Substitutions in a minibinder modelled against Vibrio TrbC

The starting design was a 79-residue minibinder that lay across TrbC, a pilin assembly protein of the Vibrio type-F conjugative transfer system.

Target: KAMARFWQDKLKPQHLKRVIDIPQPTQNPKAAPTGVMVFVSLTMPEASLRALLKQSEQWQVPLVIRGVLPSGFPATARRIQSLLKTHQPDQPIQSGFAINPEWFRTFSVTEVPTFVAVKPGKCLPKQPCNETDYDLIKGNLTIPDALNQLARGDNPEVVNAVLRRQP

Starting design: SLYSADDEKEFDGQNPYISLDKDGIFEVIVEISDPFDLKEAKKKYEELVKALPNQDSELIFIDEDGKELVKFSYKKKLQ

Backbone model:
Amino acid sequence: KAMARFWQDKLKPQHLKRVIDIPQPTQNPKAAPTGVMVFVSLTMPEASLRALLKQSEQWQVPLVIRGVLPSGFPATARRIQSLLKTHQPDQPIQSGFAINPEWFRTFSVTEVPTFVAVKPGKCLPKQPCNETDYDLIKGNLTIPDALNQLARGDNPEVVNAVLRRQP
Amino acid sequence: SLYSADDEKEFDGQNPYISLDKDGIFEVIVEISDPFDLKEAKKKYEELVKALPNQDSELIFIDEDGKELVKFSYKKKLQ
Repeated sequence: KAMARFWQDKLKPQHLKRVIDIPQPTQNPKAAPTGVMVFVSLTMPEASLRALLKQSEQWQVPLVIRGVLPSGFPATARRIQSLLKTHQPDQPIQSGFAINPEWFRTFSVTEVPTFVAVKPGKCLPKQPCNETDYDLIKGNLTIPDALNQLARGDNPEVVNAVLRRQP
Repeated sequence: SLYSADDEKEFDGQNPYISLDKDGIFEVIVEISDPFDLKEAKKKYEELVKALPNQDSELIFIDEDGKELVKFSYKKKLQ
């Protein structure tokens, strides 16, 4: 137990800083999706992706991609790094991408951007979702516009939790 | 408007989260189901460093509970 407390003291300041500055990882392929998320693709125009990344940082809504570019992980890493670096190199976008093909399958996402709000504890992996357990909007919307539309759906509670974060 | 979601390949066995933090560190967090394979983790780290040799980066593997299994750190060389 003394060893566990020592580890916590050594890691705490850096660990908390990284956790606070990074949208929460949702990387387990068996994990149920929750809250509001935006499905995108790295092949979308750079300006569109950067706009969504800035909104993702502001609203703490994760961006999700299906996988890696056809040329593999190195090209994917380069593309993401380029998107997150801005023209002002001391002000990178403090957001990122979750890669989750299972969520694309769960919500049958074939076109992006797609905005989804999911009732907590629903839409478990490899199970069909009931239509009232999630809301989905396809379109070239901003995240706040999508949030306002999703709030009119079947799951306003999870959407209103995000809207209360107001950047 | 809308774009195809089919342009990307599935990232078999791993669902990373990829970001830049405020200190400019390119961070890749990978959640692993059992079993963990350190040799494959080192290979992934080498691929990351080769792709971004001029970028401070970290590659972190976590379990399903969010516990850190291993962390690789890369510091770019001063030019």

The binder's N-terminal loop ran past target Ser41, Arg66 and Thr110, and its first strand paired with target Phe97 and Ile99. Its second strand, helix and following loop covered the target helix spanning Phe73 to Leu84. All structures were models, and every binding outcome was predicted from them rather than measured. Each mutant was compared with the working design, the best so far.

Leu2 to Gln, in the binder's N-terminal loop, had a neutral predicted influence on binding. Glutamine kept leucine's contacts with target Glu111, Lys138 and Gly139 and hydrogen-bonded to the Gly139 backbone, while binder Glu8 lost its bond to target Gly67. The site appeared to tolerate a polar residue.

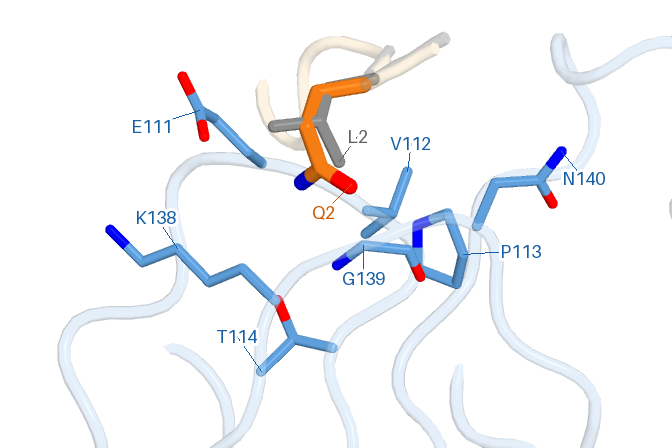
Leu2 to Gln near target Glu111, Lys138 and Gly139, with the old side chain gray, the new one orange and target residues blue. In every panel, a dashed line is a polar contact in that particular model; some don't hold up in repeat predictions, and the text doesn't count them.

With Leu48 to Val in the binder's helix, computed binding was flat. Leucine had rested against target Phe73, whereas the shorter valine only grazed Phe73 and Ala77 as the binder repositioned. Close packing here seemed dispensable.

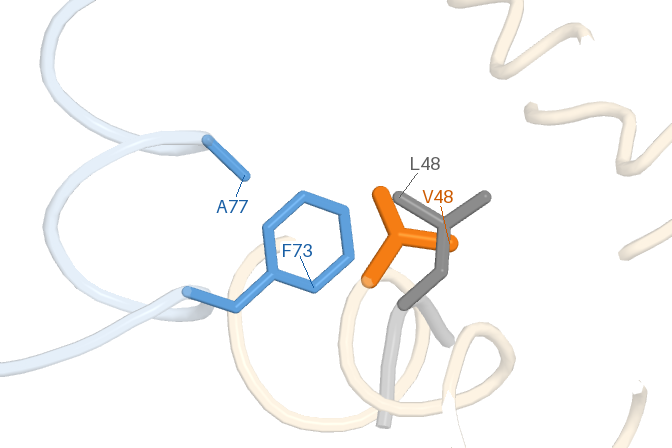
Leu48 to Val beside target Phe73 and Ala77.

Adding Ser19 to Ala to the binder's first strand was expected to make binding no different. Both residues merely brushed target Leu84, Ser95 and Gly96, suggesting that the hydroxyl contributed little.

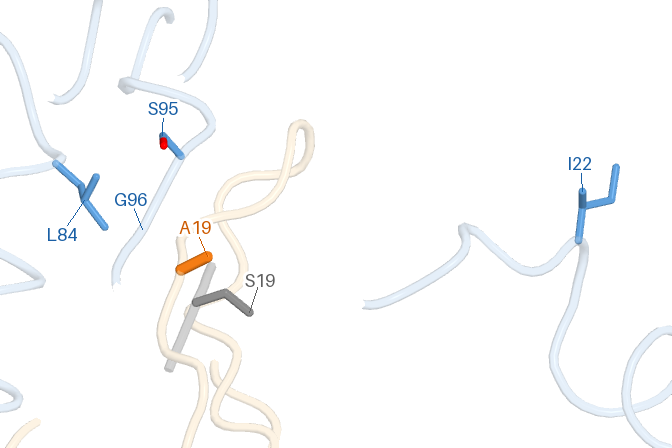
Ser19 to Ala near target Leu84, Ser95 and Gly96.

Glu47 to Val, in the binder's helix, was predicted to be binding-neutral. Valine settled against target Phe73, which glutamate had hardly reached. The binder shifted and its Val28 left that ring, possibly cancelling the benefit.

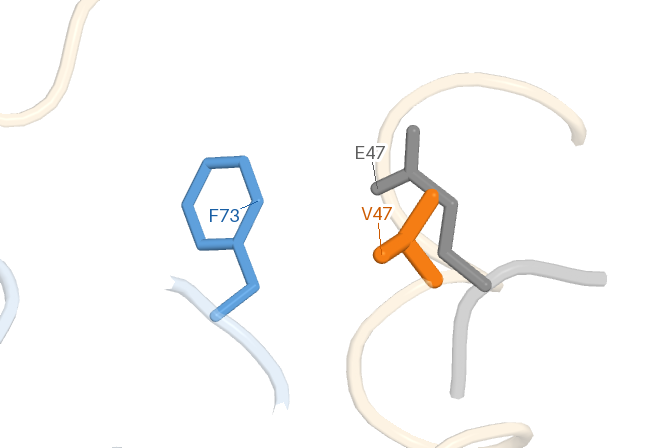
Glu47 to Val beside target Phe73, with the old binder overlaid on the new pose.

Ala5 to Leu, Pro16 to Ala and Tyr17 to Lys together favored predicted binding, and this mutant became the working design. In the loop, Leu5 kept alanine's contacts with target Phe104 and Thr110, exchanged Val109 for Val112 and hydrogen-bonded through its backbone to Arg66. In the first strand, Ala16 preserved the pairing with target Ile99, while Lys17 largely gave up tyrosine's contacts with target Gly96, Phe97 and Ala98. Leucine may have filled a hydrophobic patch better, but the binder also moved and no substitution was tested alone.

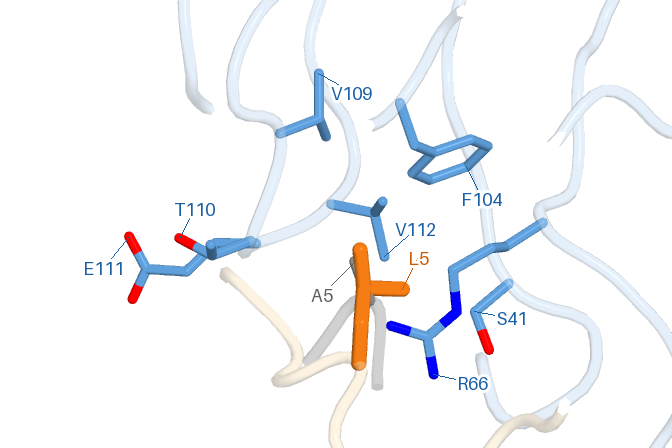
Ala5 to Leu among target Arg66, Phe104, Thr110 and Val112.

Ser4 to Asp in the binder's loop left modelled binding level with the working design. Either residue only skimmed target Thr110. Neighboring Leu5 lost its backbone bond to that threonine without evident cost.

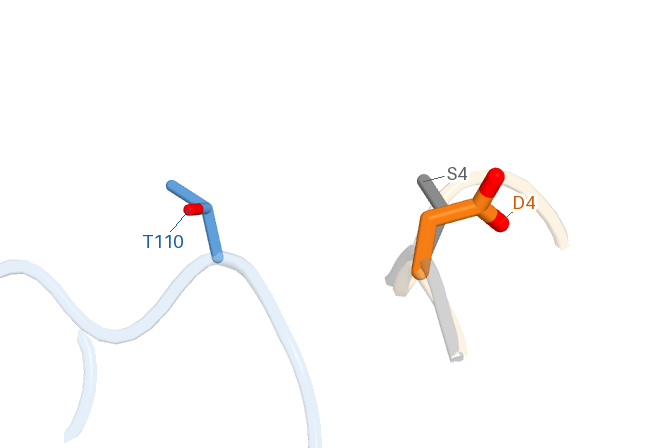
Ser4 to Asp beside target Thr110.

Introducing Ala16 to Gly into the binder was expected to leave binding unchanged. Glycine lost the side-chain contact with target Ile99 but kept the backbone hydrogen bond, implying that strand pairing mattered more than the methyl group.

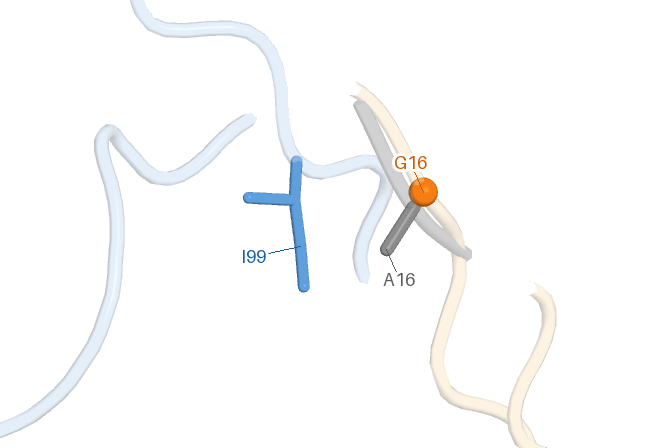
Ala16 to Gly beside target Ile99.

Glu10 to Asn, Pro35 to Ala and Leu52 to Lys together were a large predicted loss for binding. Asn10 gave up glutamate's salt bridge with target Arg105 and its contact with Pro101. Lys52 abandoned the patch of target Ala77, Arg78 and Gln81 that leucine had covered, and binder position 35 made no stable contact either way. Losing both a charge pair and a hydrophobic contact was a plausible cause, although their shares could not be separated.

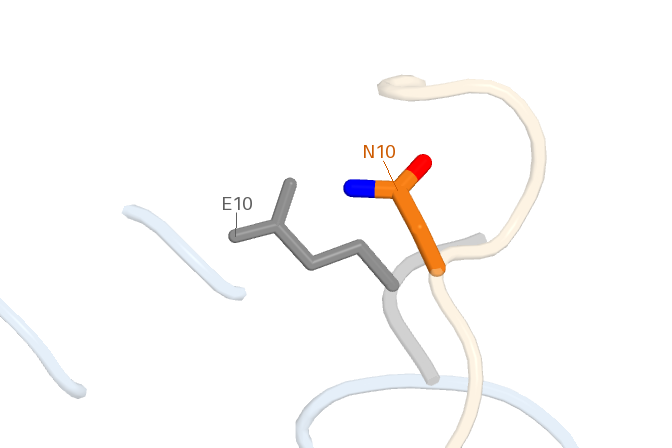
Glu10 to Asn, with the old binder overlaid on the new pose and no target residue near enough to draw.

Asp7 to Ser in the binder's loop had a neutral influence on computed binding. Serine lay closer to target Pro70 than aspartate had, but binder Leu5 lost its backbone bond to target Thr110, perhaps an even exchange.

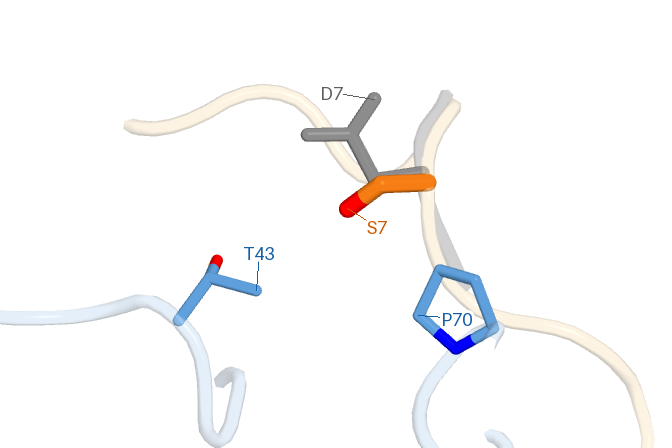
Asp7 to Ser near target Thr43 and Pro70.

With Leu52 to Thr, just past the binder's helix, predicted binding fell. Threonine still met target Gln81 but no longer reached Ala77 or Arg78. Together with the earlier lysine mutant, this suggested that the patch needed a sizeable nonpolar side chain.

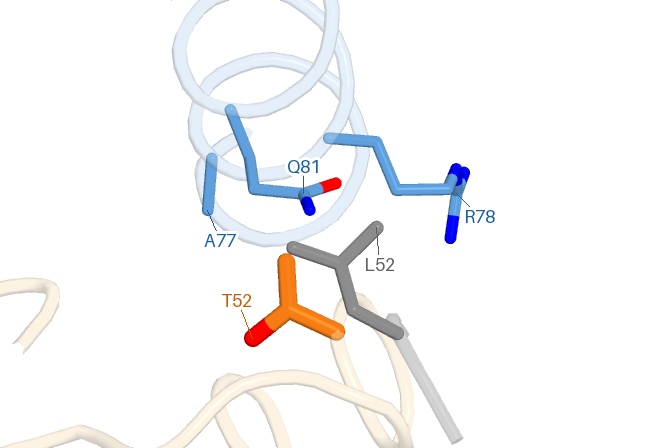
Leu52 to Thr facing target Ala77, Arg78 and Gln81.

Adding Glu8 to Lys to the binder was expected to make binding tighter, and the substitution was carried into the working design. Glutamate had hydrogen-bonded to target Ser41 and the Leu42 backbone, whereas lysine only grazed Pro70. The loop settled differently: binder Glu10 took over the Ser41 bond, and binder Asp7 formed a salt bridge with target Arg66. The gain probably came from this rearrangement rather than from any contact made by lysine.

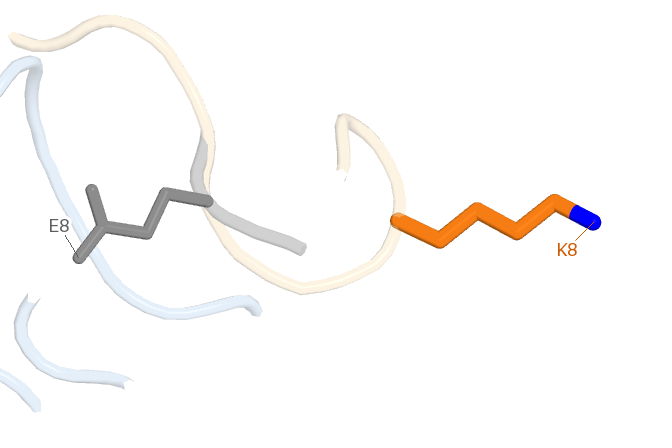
Glu8 to Lys, with the old binder overlaid on the new pose and no target residue close enough to show.

Asp7 to Pro, Glu10 to Arg and Ile62 to Val were jointly a loss for modelled binding. Pro7 lost the salt bridge with target Arg66, Arg10 left target Ser41 and Arg66, and Val62, in the third strand, lost only slight contacts. Binder Asp12 also parted from Arg66 as the binder moved. A less acidic loop presumably suited that arginine poorly, although no single substitution could be blamed.

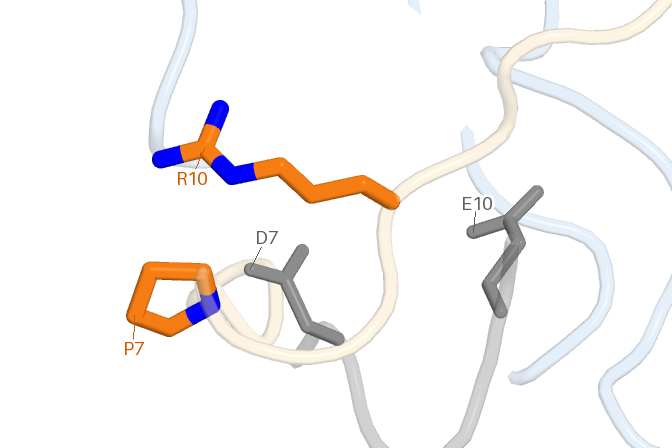
Glu10 to Arg and Asp7 to Pro, with the old binder overlaid on the new pose and no target residue in drawing range.

Asp7 to Ser, Asn15 to Pro and Ser19 to Lys in the binder had a neutral combined influence on predicted binding. Ser7 gave up the salt bridge with target Arg66, while positions 15 and 19 remained marginal, near target Ile99 and Leu84 respectively. A new salt bridge between binder Asp65 and target Lys30 may have compensated.

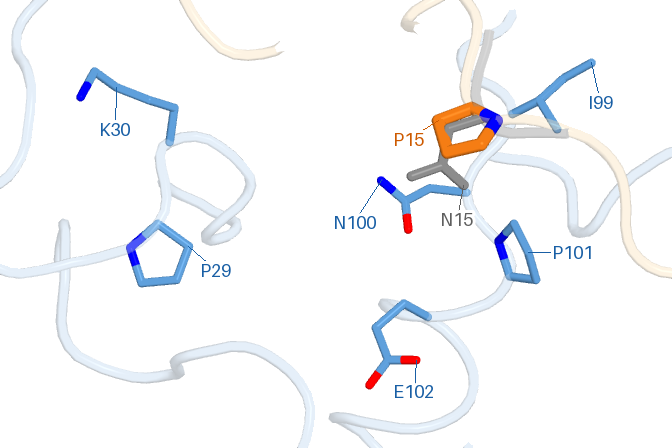
Asn15 to Pro near target Lys30, Ile99 and Pro101.

With Asp7 to Ser alone, now in the Lys8 background, computed binding stayed flat. The salt bridge with target Arg66 again disappeared, so it seemed dispensable even without Asp65's help, perhaps because binder Glu10 and Asp12 still engaged that arginine.

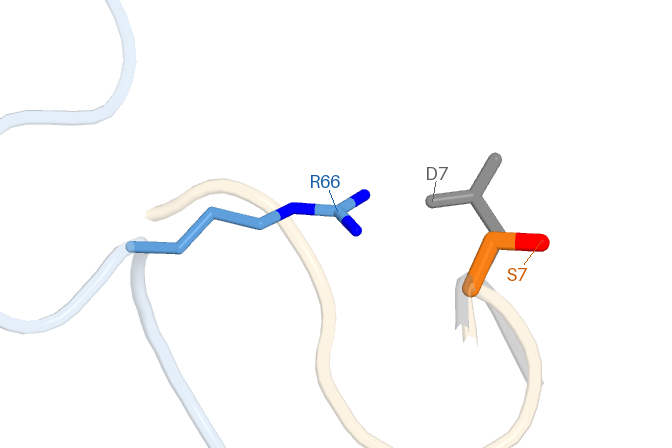
Asp7 to Ser beside target Arg66.

Adding Lys8 to Phe, Asp12 to Gln and Asn15 to Leu to the binder was expected to make binding weaker. Phe8 gained contact with target Val68, and Leu15 stayed peripheral. Gln12, however, lost aspartate's salt bridges with target Arg66 and Arg105, and binder Glu10 lost its bond to target Ser41 as the binder shifted. The missing charge was a likely contributor, but was not tested separately.

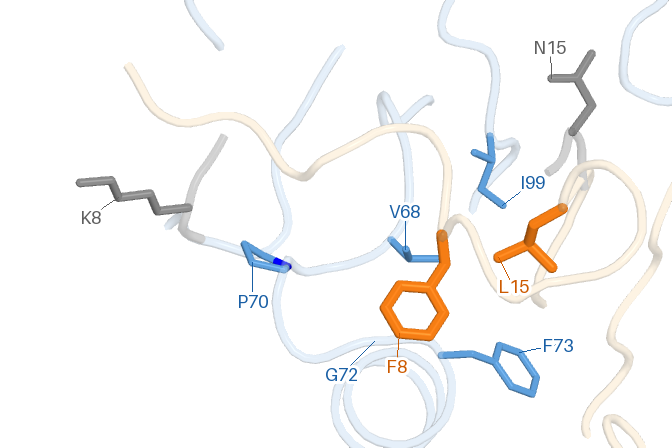
Asn15 to Leu and Lys8 to Phe near target Val68, Phe73 and Ile99, with the old binder overlaid on the new pose.

Leu2 to Phe was binding-neutral in the model. The binder's new ring lay against target Asn140 instead of Glu111, Lys138 and Gly139. As with glutamine earlier, the position appeared permissive.

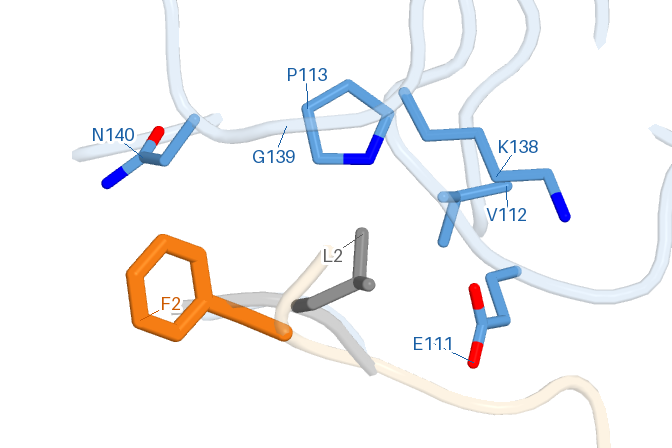
Leu2 to Phe near target Glu111, Lys138, Gly139 and Asn140.

Lys44 to Leu in the binder's helix had a neutral predicted effect on binding. Both side chains leaned on target Phe73, despite a change in the binder's placement. Lysine's hydrocarbon stem may already have supplied what leucine offered.

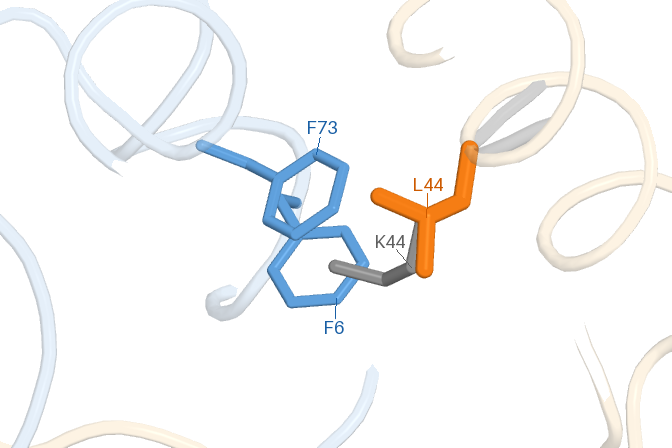
Lys44 to Leu near target Phe6 and Phe73, with the old binder overlaid on the new pose.

With Glu10 to Ser in the binder's loop, predicted binding dropped. Serine hydrogen-bonded to target Arg66 but lost glutamate's hold on Ser41. Binder Phe11 and Gly13 lost their backbone bonds to target Val68 and Arg66 respectively, and binder Asp12 lost its Arg66 salt bridge. The long acidic side chain therefore seemed to anchor the surrounding loop.

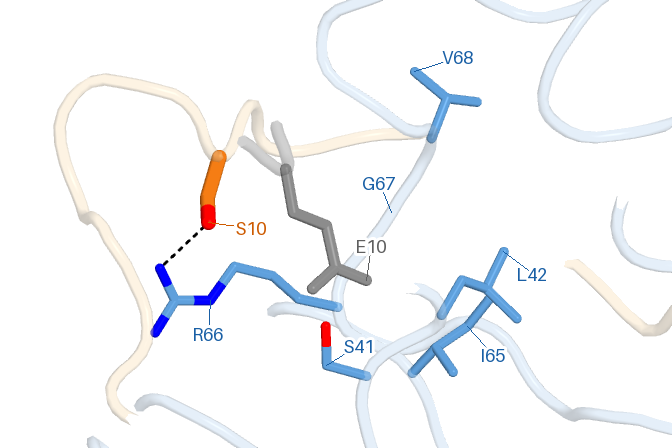
Glu10 to Ser among target Ser41, Arg66 and Val68.

The best design overall carried Ala5 to Leu, Glu8 to Lys, Pro16 to Ala and Tyr17 to Lys. It was predicted to bind far better than the starting design, with a confidently modelled interface.

Final design: SLYSLDDKKEFDGQNAKISLDKDGIFEVIVEISDPFDLKEAKKKYEELVKALPNQDSELIFIDEDGKELVKFSYKKKLQ

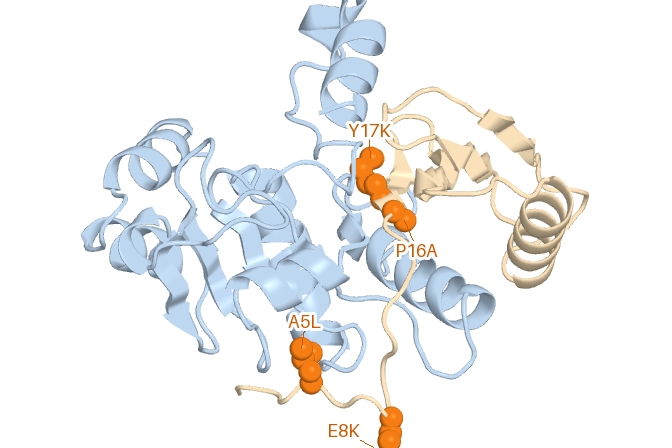
The final complex, with the target pale blue, the binder pale orange and side chains that differ from the start as orange spheres.

The predictions favored an acidic binder loop, with Glu10 reaching target Ser41 and Arg66, and Asp12 bridging target Arg66 and Arg105. They also favored a sizeable hydrophobic residue, Leu52, over target Ala77, Arg78 and Gln81. Lysine was preferred to glutamate at binder position 8, apparently through loop placement. Leu5 against target Phe104 and Val112 was supported only as part of a combination.

The best model also retained backbone pairing from binder Ala16 and Ile18 to target Ile99 and Phe97, and nonpolar cover of the target helix by binder Ile18, Leu20 and Phe26. Binder positions 2, 4, 7, 16, 19, 44, 47 and 48 tolerated the single substitutions tried, and extra hydrophobicity around target Phe73 brought no predicted gain. The predictions argued against shortening Glu10, placing a polar residue at position 52 and, less certainly, neutralizing Asp12.